Interviewer: The starting design is an antibody Fv against a bacterial DUF503 domain-containing protein.

The target sequence is: MLLYLELKIFIRSSHSLKDKRQVVHSIKDRLKSRYNLSVSELNSDNKWQTATLGIAYVGQDGKDMERMKRNIEENIYLNGNAEILSVKEEIL

The starting design is: VH: QVQLVQSGAEVKKPGASVKVSCRASGYTFTNYGISWVRQAPGQGLEWMGWIDTYDGDTDYSQKLQGRVTMTTDTSTNTVYMELRTLQSDDTAVYYCARGPGIKRPTSFDNYMDVWGQGTTVTVSS VL: DVVMTQSPLSLPVTLGQPASISCRSSQSLGPLSAQLRFNWFQQGPGQSPRRLIYKVSNRDSGVPDRFSGSGSGTDFTLKISRVEAEDVGVYYCMQSQDFKATFGGGTKVEIK

Here is the predicted structure of the unmutated complex.
Amino acid sequence: MLLYLELKIFIRSSHSLKDKRQVVHSIKDRLKSRYNLSVSELNSDNKWQTATLGIAYVGQDGKDMERMKRNIEENIYLNGNAEILSVKEEIL
Amino acid sequence: QVQLVQSGAEVKKPGASVKVSCRASGYTFTNYGISWVRQAPGQGLEWMGWIDTYDGDTDYSQKLQGRVTMTTDTSTNTVYMELRTLQSDDTAVYYCARGPGIKRPTSFDNYMDVWGQGTTVTVSS
Amino acid sequence: DVVMTQSPLSLPVTLGQPASISCRSSQSLGPLSAQLRFNWFQQGPGQSPRRLIYKVSNRDSGVPDRFSGSGSGTDFTLKISRVEAEDVGVYYCMQSQDFKATFGGGTKVEIK
Repeated sequence: MLLYLELKIFIRSSHSLKDKRQVVHSIKDRLKSRYNLSVSELNSDNKWQTATLGIAYVGQDGKDMERMKRNIEENIYLNGNAEILSVKEEIL
Repeated sequence: QVQLVQSGAEVKKPGASVKVSCRASGYTFTNYGISWVRQAPGQGLEWMGWIDTYDGDTDYSQKLQGRVTMTTDTSTNTVYMELRTLQSDDTAVYYCARGPGIKRPTSFDNYMDVWGQGTTVTVSS
Repeated sequence: DVVMTQSPLSLPVTLGQPASISCRSSQSLGPLSAQLRFNWFQQGPGQSPRRLIYKVSNRDSGVPDRFSGSGSGTDFTLKISRVEAEDVGVYYCMQSQDFKATFGGGTKVEIK
């Protein structure tokens, strides 16, 4: 089964596009290094404190999908400098 | 058109068992799971457990683990809930409700979107 | 385990007036996990429960737009903008993280 997520995230300590890119890059690298999933920043904008991530995960079943979502959430919140504003979820 | 129809009321003595059926119609049975929820007289809703109709996988509430068994019959689109070692505080209306099929890529938004009519189980000495 | 606490337990309301029901979780509900699995149910007298709201704020099919849901974290709210006689019953919040349901204790809405 395929889990697809679009996550809009807020970066608390961002004062520039450079700050945002650094935090977003760190989140993407951590997710890719710890889990077998695909992560991309979608629809780049000029806002310093928001970004949209597209995430795809191939898993066994719904329990596996729920476990992966907890892992993604914990990873995004790990350093206290980002939070999730909205979620679009699709399971295929 | 989607419908869950339950078996009729039961009166039991303490120590007995009860088996309630829940027959589904109007949708692809194996694409969705079934949860069981009970409601004692004048009380709130208590989740009992859930069964995936695709493969019969189950999760039960910790309170009822060891006393409850849920099974499925795909030939009749029916789920059964059996509660053993009945006591007076098991007196309740027992509901089945449709939920997501965790083994199928259906929408996970369908948790308890359709409910059966309820089955009254009375346990009295 | 997550405990869902509703308030008030009883809510007498005048017809045509607003009503507000609160549900508080014992743990913060994450936006990827428990908030996607947060629901409101309505149970009329002598009836089976009926789902009203899923994913915190989405109305089910056939639910009037006078019902709205909101909230995040530990605090969730169901509002009825103008109570009608048919709204009498008990309202339950529920979260189903990992497909295991936990219900609130219920709020009885009555016309006074």

How does it sit on the target?

Designer: Every structure and binding outcome here is a computed prediction, not a measurement. H: and L: mark the binder's heavy and light chains, target residues have no prefix, and numbering is sequential along each chain.

In CDR-L1, L:Leu32 lies between a target helix and the neighbouring strands, while L:Arg37 forms salt bridges with Glu66 and Glu89. In CDR-L3, L:Asp98 pairs with Arg70. CDR-H3 covers Gly62 and Ile91, and H:Asp57 and H:Asp59 of CDR-H2 pair with Lys63.

Interviewer: The first round is L:L32R. The leucine touches Leu5, Leu7, Lys69, Ile72, Glu73, Ile84 and Val87. Give me a call: keep, cut, or indifferent?

Designer: Cut; predicted binding worsens sharply. Arginine hydrogen-bonds to the Ile84 backbone but packs against only Ile84 and Val87. This largely hydrophobic pocket probably cannot accommodate its charge.

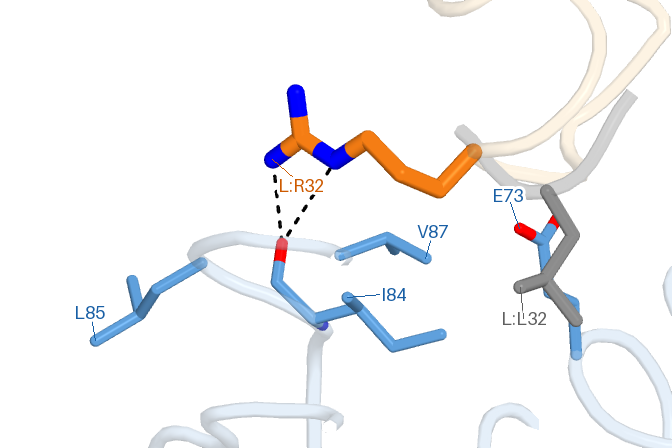
L:L32R near Glu73, Ile84 and Val87, with the old binder overlaid on the new pose, the old side chain gray, the new one orange and target residues blue. Dashes in these pictures mark polar contacts in a single prediction; the discussion ignores those that don't recur across predictions.

Interviewer: L:Leu36, also in CDR-L1, rests on the strand residues Val87 and Glu89. Does L:L36S impair binding?

Designer: No, it improves predicted binding, and this becomes the incumbent, the design that subsequent edits build on. Serine only grazes Lys69, while H:Trp50 gains contact with Lys63, and H:Pro105 with Met1 and Gly62. A polar residue may suit these charged surroundings better than leucine.

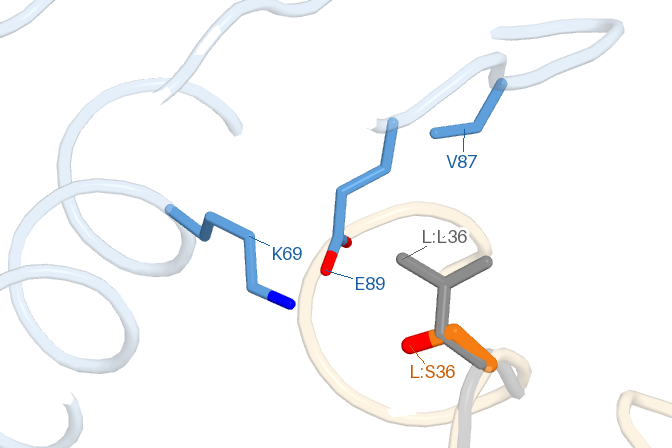
L:L36S beside Lys69, Val87 and Glu89.

Interviewer: L:L32V changes the pocket leucine, and L:D98L replaces the aspartate that pairs with Arg70 near Glu66. Estimate whether the pair improves, impairs, or maintains binding.

Designer: Likely impairs, by the prediction. Valine misses Leu5, Ile72 and Val87, and L:Leu98 trades the salt bridge for packing against Glu66. Either loss could be responsible.

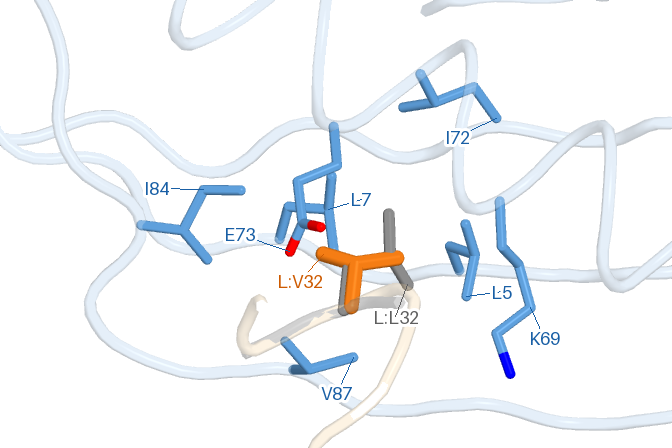
L:L32V among Leu5, Leu7, Ile72, Ile84 and Val87.

Interviewer: Will the target be bound less tightly after L:L32M alone, in that same pocket?

Designer: Yes, less tightly, as modelled. Methionine keeps all the leucine's partners except Leu5, and neighbouring L:Ser33 loses its backbone hydrogen bond to Glu73. Leucine's branched shape probably fits better.

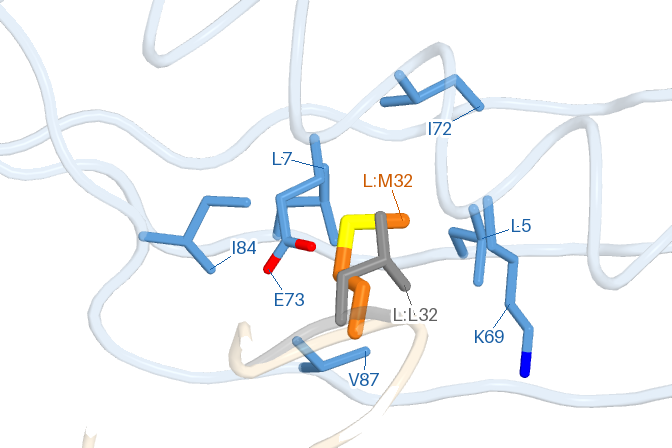
L:L32M among Leu5, Leu7, Ile72, Glu73 and Val87.

Interviewer: In CDR-H3, H:R104S and H:S107R replace residues that just brush Met1 and Ile91, respectively. Keep, cut, or indifferent?

Designer: Cut; computed binding worsens. H:Ser104 still brushes Met1, and H:Arg107 finds no stable partner. Between them, H:Pro105 loses Met1, Gly62 and Met65, so the pair may disturb how the loop sits.

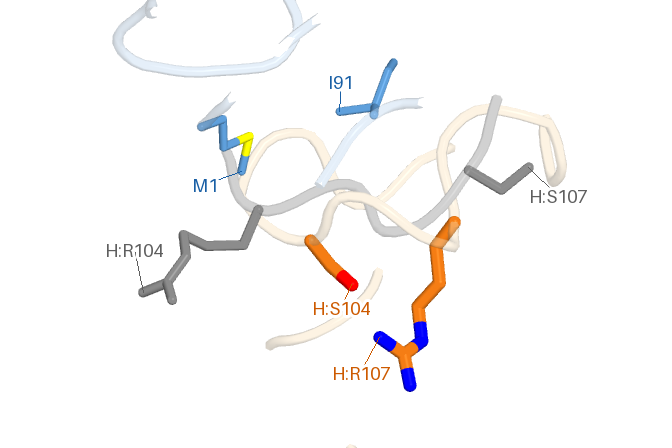
H:R104S and H:S107R with Met1 and Ile91.

Interviewer: L:Pro31 in CDR-L1 lies against Ile84. Does L:P31F impair binding?

Designer: Yes, predicted binding is impaired. Phenylalanine adds Ser86, Val87 and a backbone hydrogen bond to Glu73. However, L:Leu32 loses Leu5, and both H:Trp50 and H:Asp57 lose Lys63. Proline's rigidity may help position the loop.

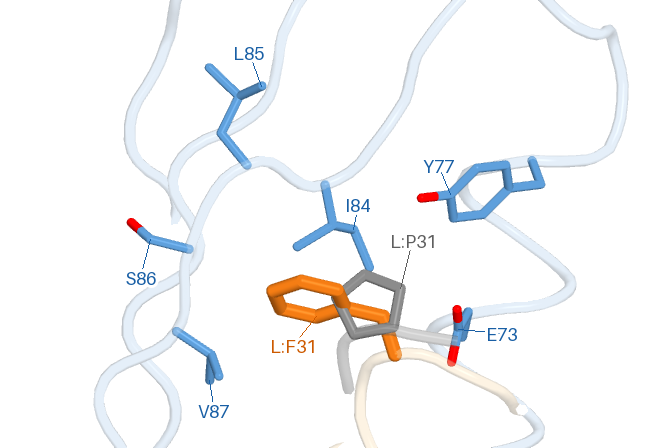
L:P31F near Glu73, Ile84, Ser86 and Val87.

Interviewer: L:L32Y puts a ring where leucine reaches Leu5, Leu7 and Ile72. Would you estimate that it improves, impairs, or maintains binding?

Designer: I expect it impairs binding. Tyrosine loses those three and lies along Ile84, Ser86 and Val87, hydrogen-bonding to the Val87 backbone. It seems too bulky for the pocket.

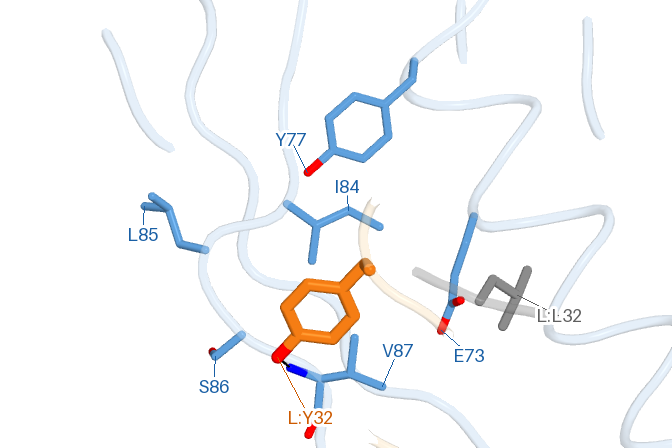
L:L32Y near Glu73, Ile84, Ser86 and Val87, with the old binder overlaid on the new pose.

Interviewer: H:Ser107 skims Ile91, while H:Phe108 contacts Gly62, Met65, Glu89 and Ile91. Will the target be bound less tightly after H:S107R with H:F108R?

Designer: Yes, far less tightly in the prediction. H:Arg107 makes no lasting contact. H:Arg108 keeps Ile91 and forms a salt bridge with Glu66, but gives up the ring's other partners. That bridge probably cannot replace aromatic packing, though neither edit is isolated.

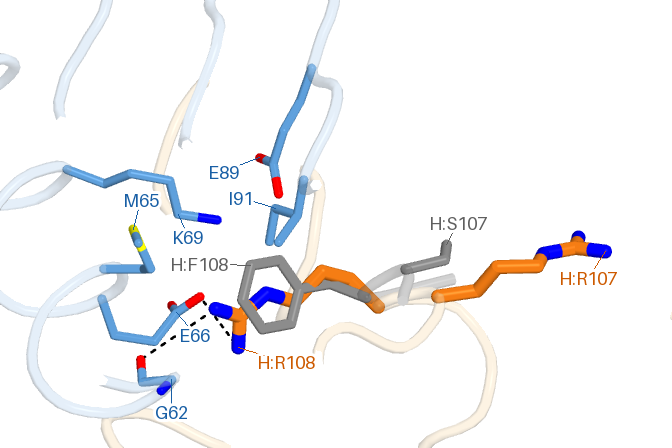
H:F108R and H:S107R near Gly62, Met65, Glu66 and Ile91.

Interviewer: L:Ser33 in CDR-L1 touches Arg70 and hydrogen-bonds to Glu73 through both backbone and side chain. What is your call on L:S33Y?

Designer: Cut; modelled binding worsens. Tyrosine spreads over Glu66, Lys69 and Arg70 and hydrogen-bonds to Arg70, but both bonds to Glu73 disappear. A small polar residue seems better suited to this spot against the helix.

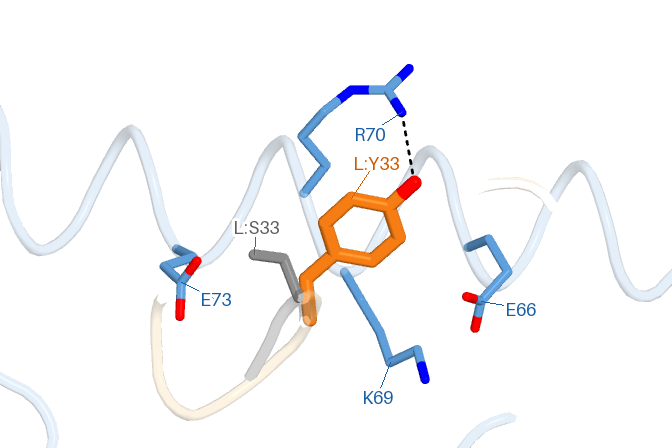
L:S33Y beside Glu66, Lys69, Arg70 and Glu73.

Interviewer: In the same loop, L:Gly30 has glancing contact with Glu73, as L:Ser36 does with Lys69. Do L:G30W and L:S36G together impair binding?

Designer: Yes, computed binding is impaired. Tryptophan lies against Glu73 and Glu74, L:Gly36 has no consistent partner, and L:Leu32 loses Ile84. Removing one glycine and adding another may alter the loop's shape.

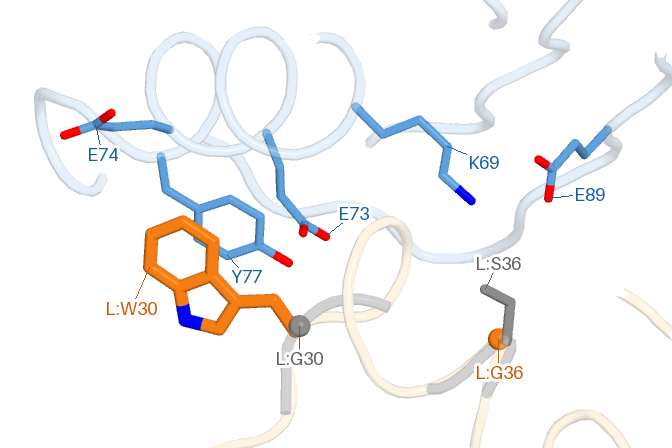
L:G30W and L:S36G with Lys69, Glu73 and Glu74.

Interviewer: H:F108Y changes the ring over Met65 and Ile91, and L:S33W replaces the serine bonded to Glu73. What is your estimate for the pair?

Designer: It likely impairs binding, and the predicted loss is large. H:Tyr108 retains only Gly62 and Ile91. L:Trp33 touches Glu66 and Arg70 and has a hydrogen bond to Glu73, but lacks the backbone one. Lost packing and crowding at the helix could both contribute.

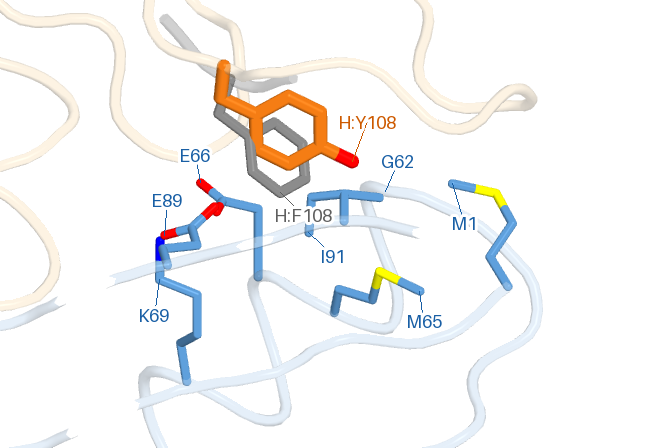
H:F108Y near Gly62, Met65, Glu89 and Ile91.

Interviewer: In CDR-L3, L:Gln97 just reaches Arg70, the salt-bridge partner of L:Asp98. Will the target be held less tightly after L:Q97N with L:D98E?

Designer: Yes, less tightly, as computed. Asparagine hydrogen-bonds to Arg70 and glutamate keeps the bridge, so the local contacts don't explain it. Elsewhere, H:Trp50 and H:Asp57 lose Lys63 and L:Leu32 loses Ile84, which may reflect a shifted fit.

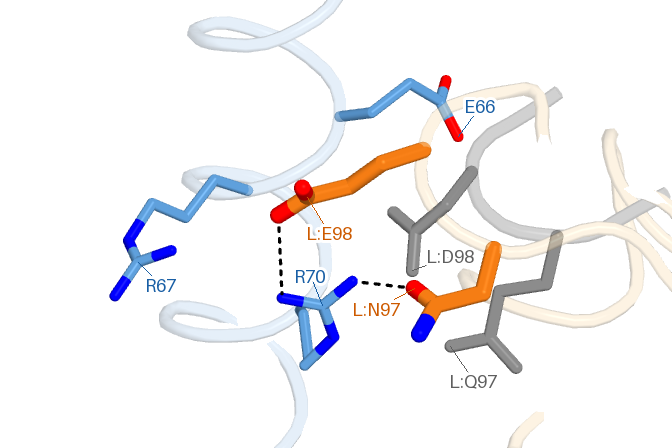
L:D98E and L:Q97N beside Glu66, Arg67 and Arg70.

Interviewer: This round has H:F108Y alone, where phenylalanine touches Gly62, Met65, Glu89 and Ile91. Keep, cut, or indifferent?

Designer: Cut; predicted binding worsens, though less than when L:S33W accompanies it. Tyrosine again loses Met65 and Glu89, and H:Pro105 comes off Gly62 and Met65. The added hydroxyl is probably unwelcome on this mostly nonpolar patch.

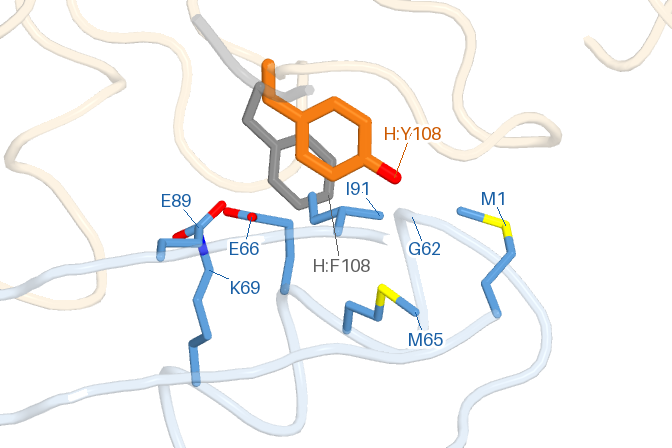
H:F108Y with Met1, Gly62, Met65, Glu89 and Ile91.

Interviewer: Back at the proline that rests on Ile84, does L:P31L impair binding?

Designer: Yes, modelled binding is impaired. Like phenylalanine, leucine adds Ser86, Val87 and a backbone hydrogen bond to Glu73. The contacts don't account for the decline, but both replacements fit the idea that proline's constrained backbone matters.

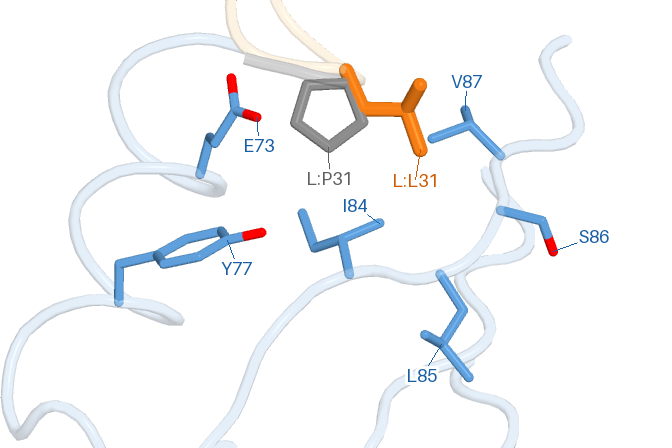
L:P31L near Glu73, Ile84, Ser86 and Val87.

Interviewer: L:G30Y replaces the glycine grazing Glu73, and L:R37D replaces the arginine that bridges Glu66 and Glu89 near Lys69. Estimate the effect on binding.

Designer: They are expected to impair it severely. Tyrosine lies against Glu73, while aspartate loses both salt bridges and puts a negative charge near Glu66. L:Leu32 also loses Ile72. Charge reversal is a plausible cause, but the two edits are not separated.

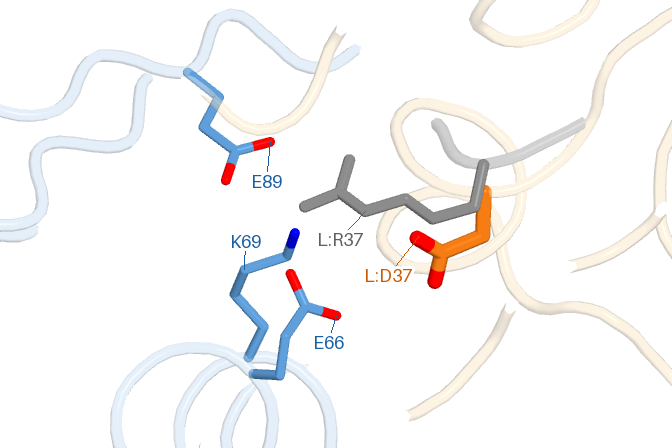
L:R37D with Glu66, Lys69 and Glu89.

Interviewer: H:Arg104 lightly touches Met1, and L:Phe99 in CDR-L3 sits on Gly62, Lys63 and Glu66. Will the target be bound less tightly after H:R104S with L:F99W?

Designer: Yes, much less tightly in the prediction. H:Ser104 has no regular contact, tryptophan loses Glu66, and H:Phe108 comes away from Met65, Glu89 and Ile91. The larger ring may displace CDR-H3, though the edit within that loop could contribute too.

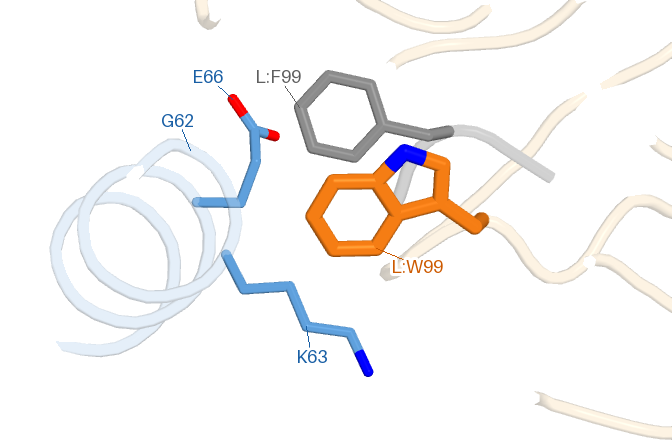
L:F99W beside Gly62, Lys63 and Glu66.

Interviewer: H:F108W replaces the phenylalanine on Gly62, Met65, Glu89 and Ile91, and L:S36H replaces the serine brushing Lys69. What is your call?

Designer: Keep; predicted binding improves, making this the incumbent. Tryptophan holds Gly62, Met65 and Ile91 and exchanges Glu89 for Met1 and Asp61. Histidine hydrogen-bonds to Lys69, and H:Asp59 regains its starting salt bridge with Lys63. Broader aromatic packing and the polar contact may both help, but neither edit can be credited alone.

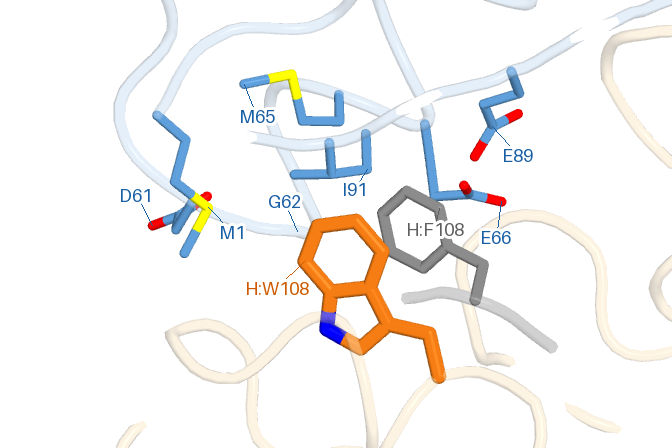
H:F108W among Met1, Asp61, Gly62, Met65 and Ile91.

Interviewer: Which design is best overall?

Designer: That incumbent. It differs from the start by H:F108W and L:L36H, the latter reached through serine. It is predicted to bind better than the starting design, and its interface is modelled with confidence.

Its sequence is: VH: QVQLVQSGAEVKKPGASVKVSCRASGYTFTNYGISWVRQAPGQGLEWMGWIDTYDGDTDYSQKLQGRVTMTTDTSTNTVYMELRTLQSDDTAVYYCARGPGIKRPTSWDNYMDVWGQGTTVTVSS VL: DVVMTQSPLSLPVTLGQPASISCRSSQSLGPLSAQHRFNWFQQGPGQSPRRLIYKVSNRDSGVPDRFSGSGSGTDFTLKISRVEAEDVGVYYCMQSQDFKATFGGGTKVEIK

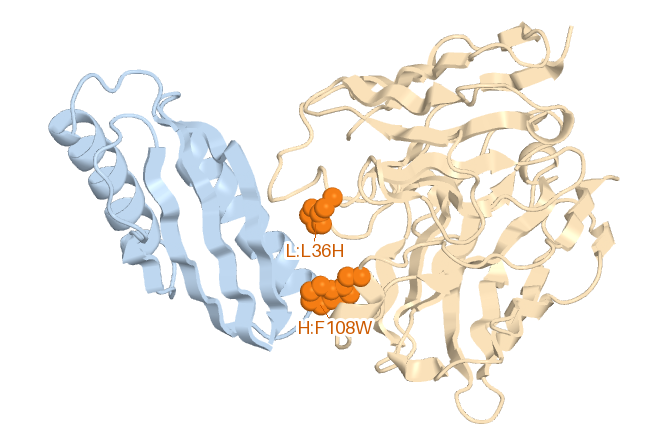
The whole final complex, with the target pale blue, the binder pale orange and side chains that differ from the start as orange spheres.

Interviewer: What does this target want from a binder?

Designer: The predictions favor two hydrophobic anchors. One is L:Leu32, in the pocket lined by Leu5, Leu7, Ile72, Ile84 and Val87, where methionine and tyrosine fare worse and arginine far worse. The other is an aromatic residue at H:108 over Gly62, Met65 and Ile91. Phenylalanine does better there than tyrosine, and the best design combines tryptophan with L:His36. At L:36 itself, beside Lys69, a polar side chain appears preferable to leucine.

Around those anchors, the favored designs keep complementary charges: L:Arg37 against Glu66, L:Asp98 against Arg70, and H:Asp57 and H:Asp59 against Lys63. They also keep the rigid L:Pro31, the small L:Ser33 bonded to Glu73, and L:Phe99 on the helix.

The predictions argue against charging either anchor or adding bulk at L:31 and L:33. Less certainly, because the evidence comes from paired edits, they also disfavor reversing the charge at L:37 or enlarging L:99. Extra local contacts often accompany weaker predicted binding, so judge each edit by what happens across the whole interface.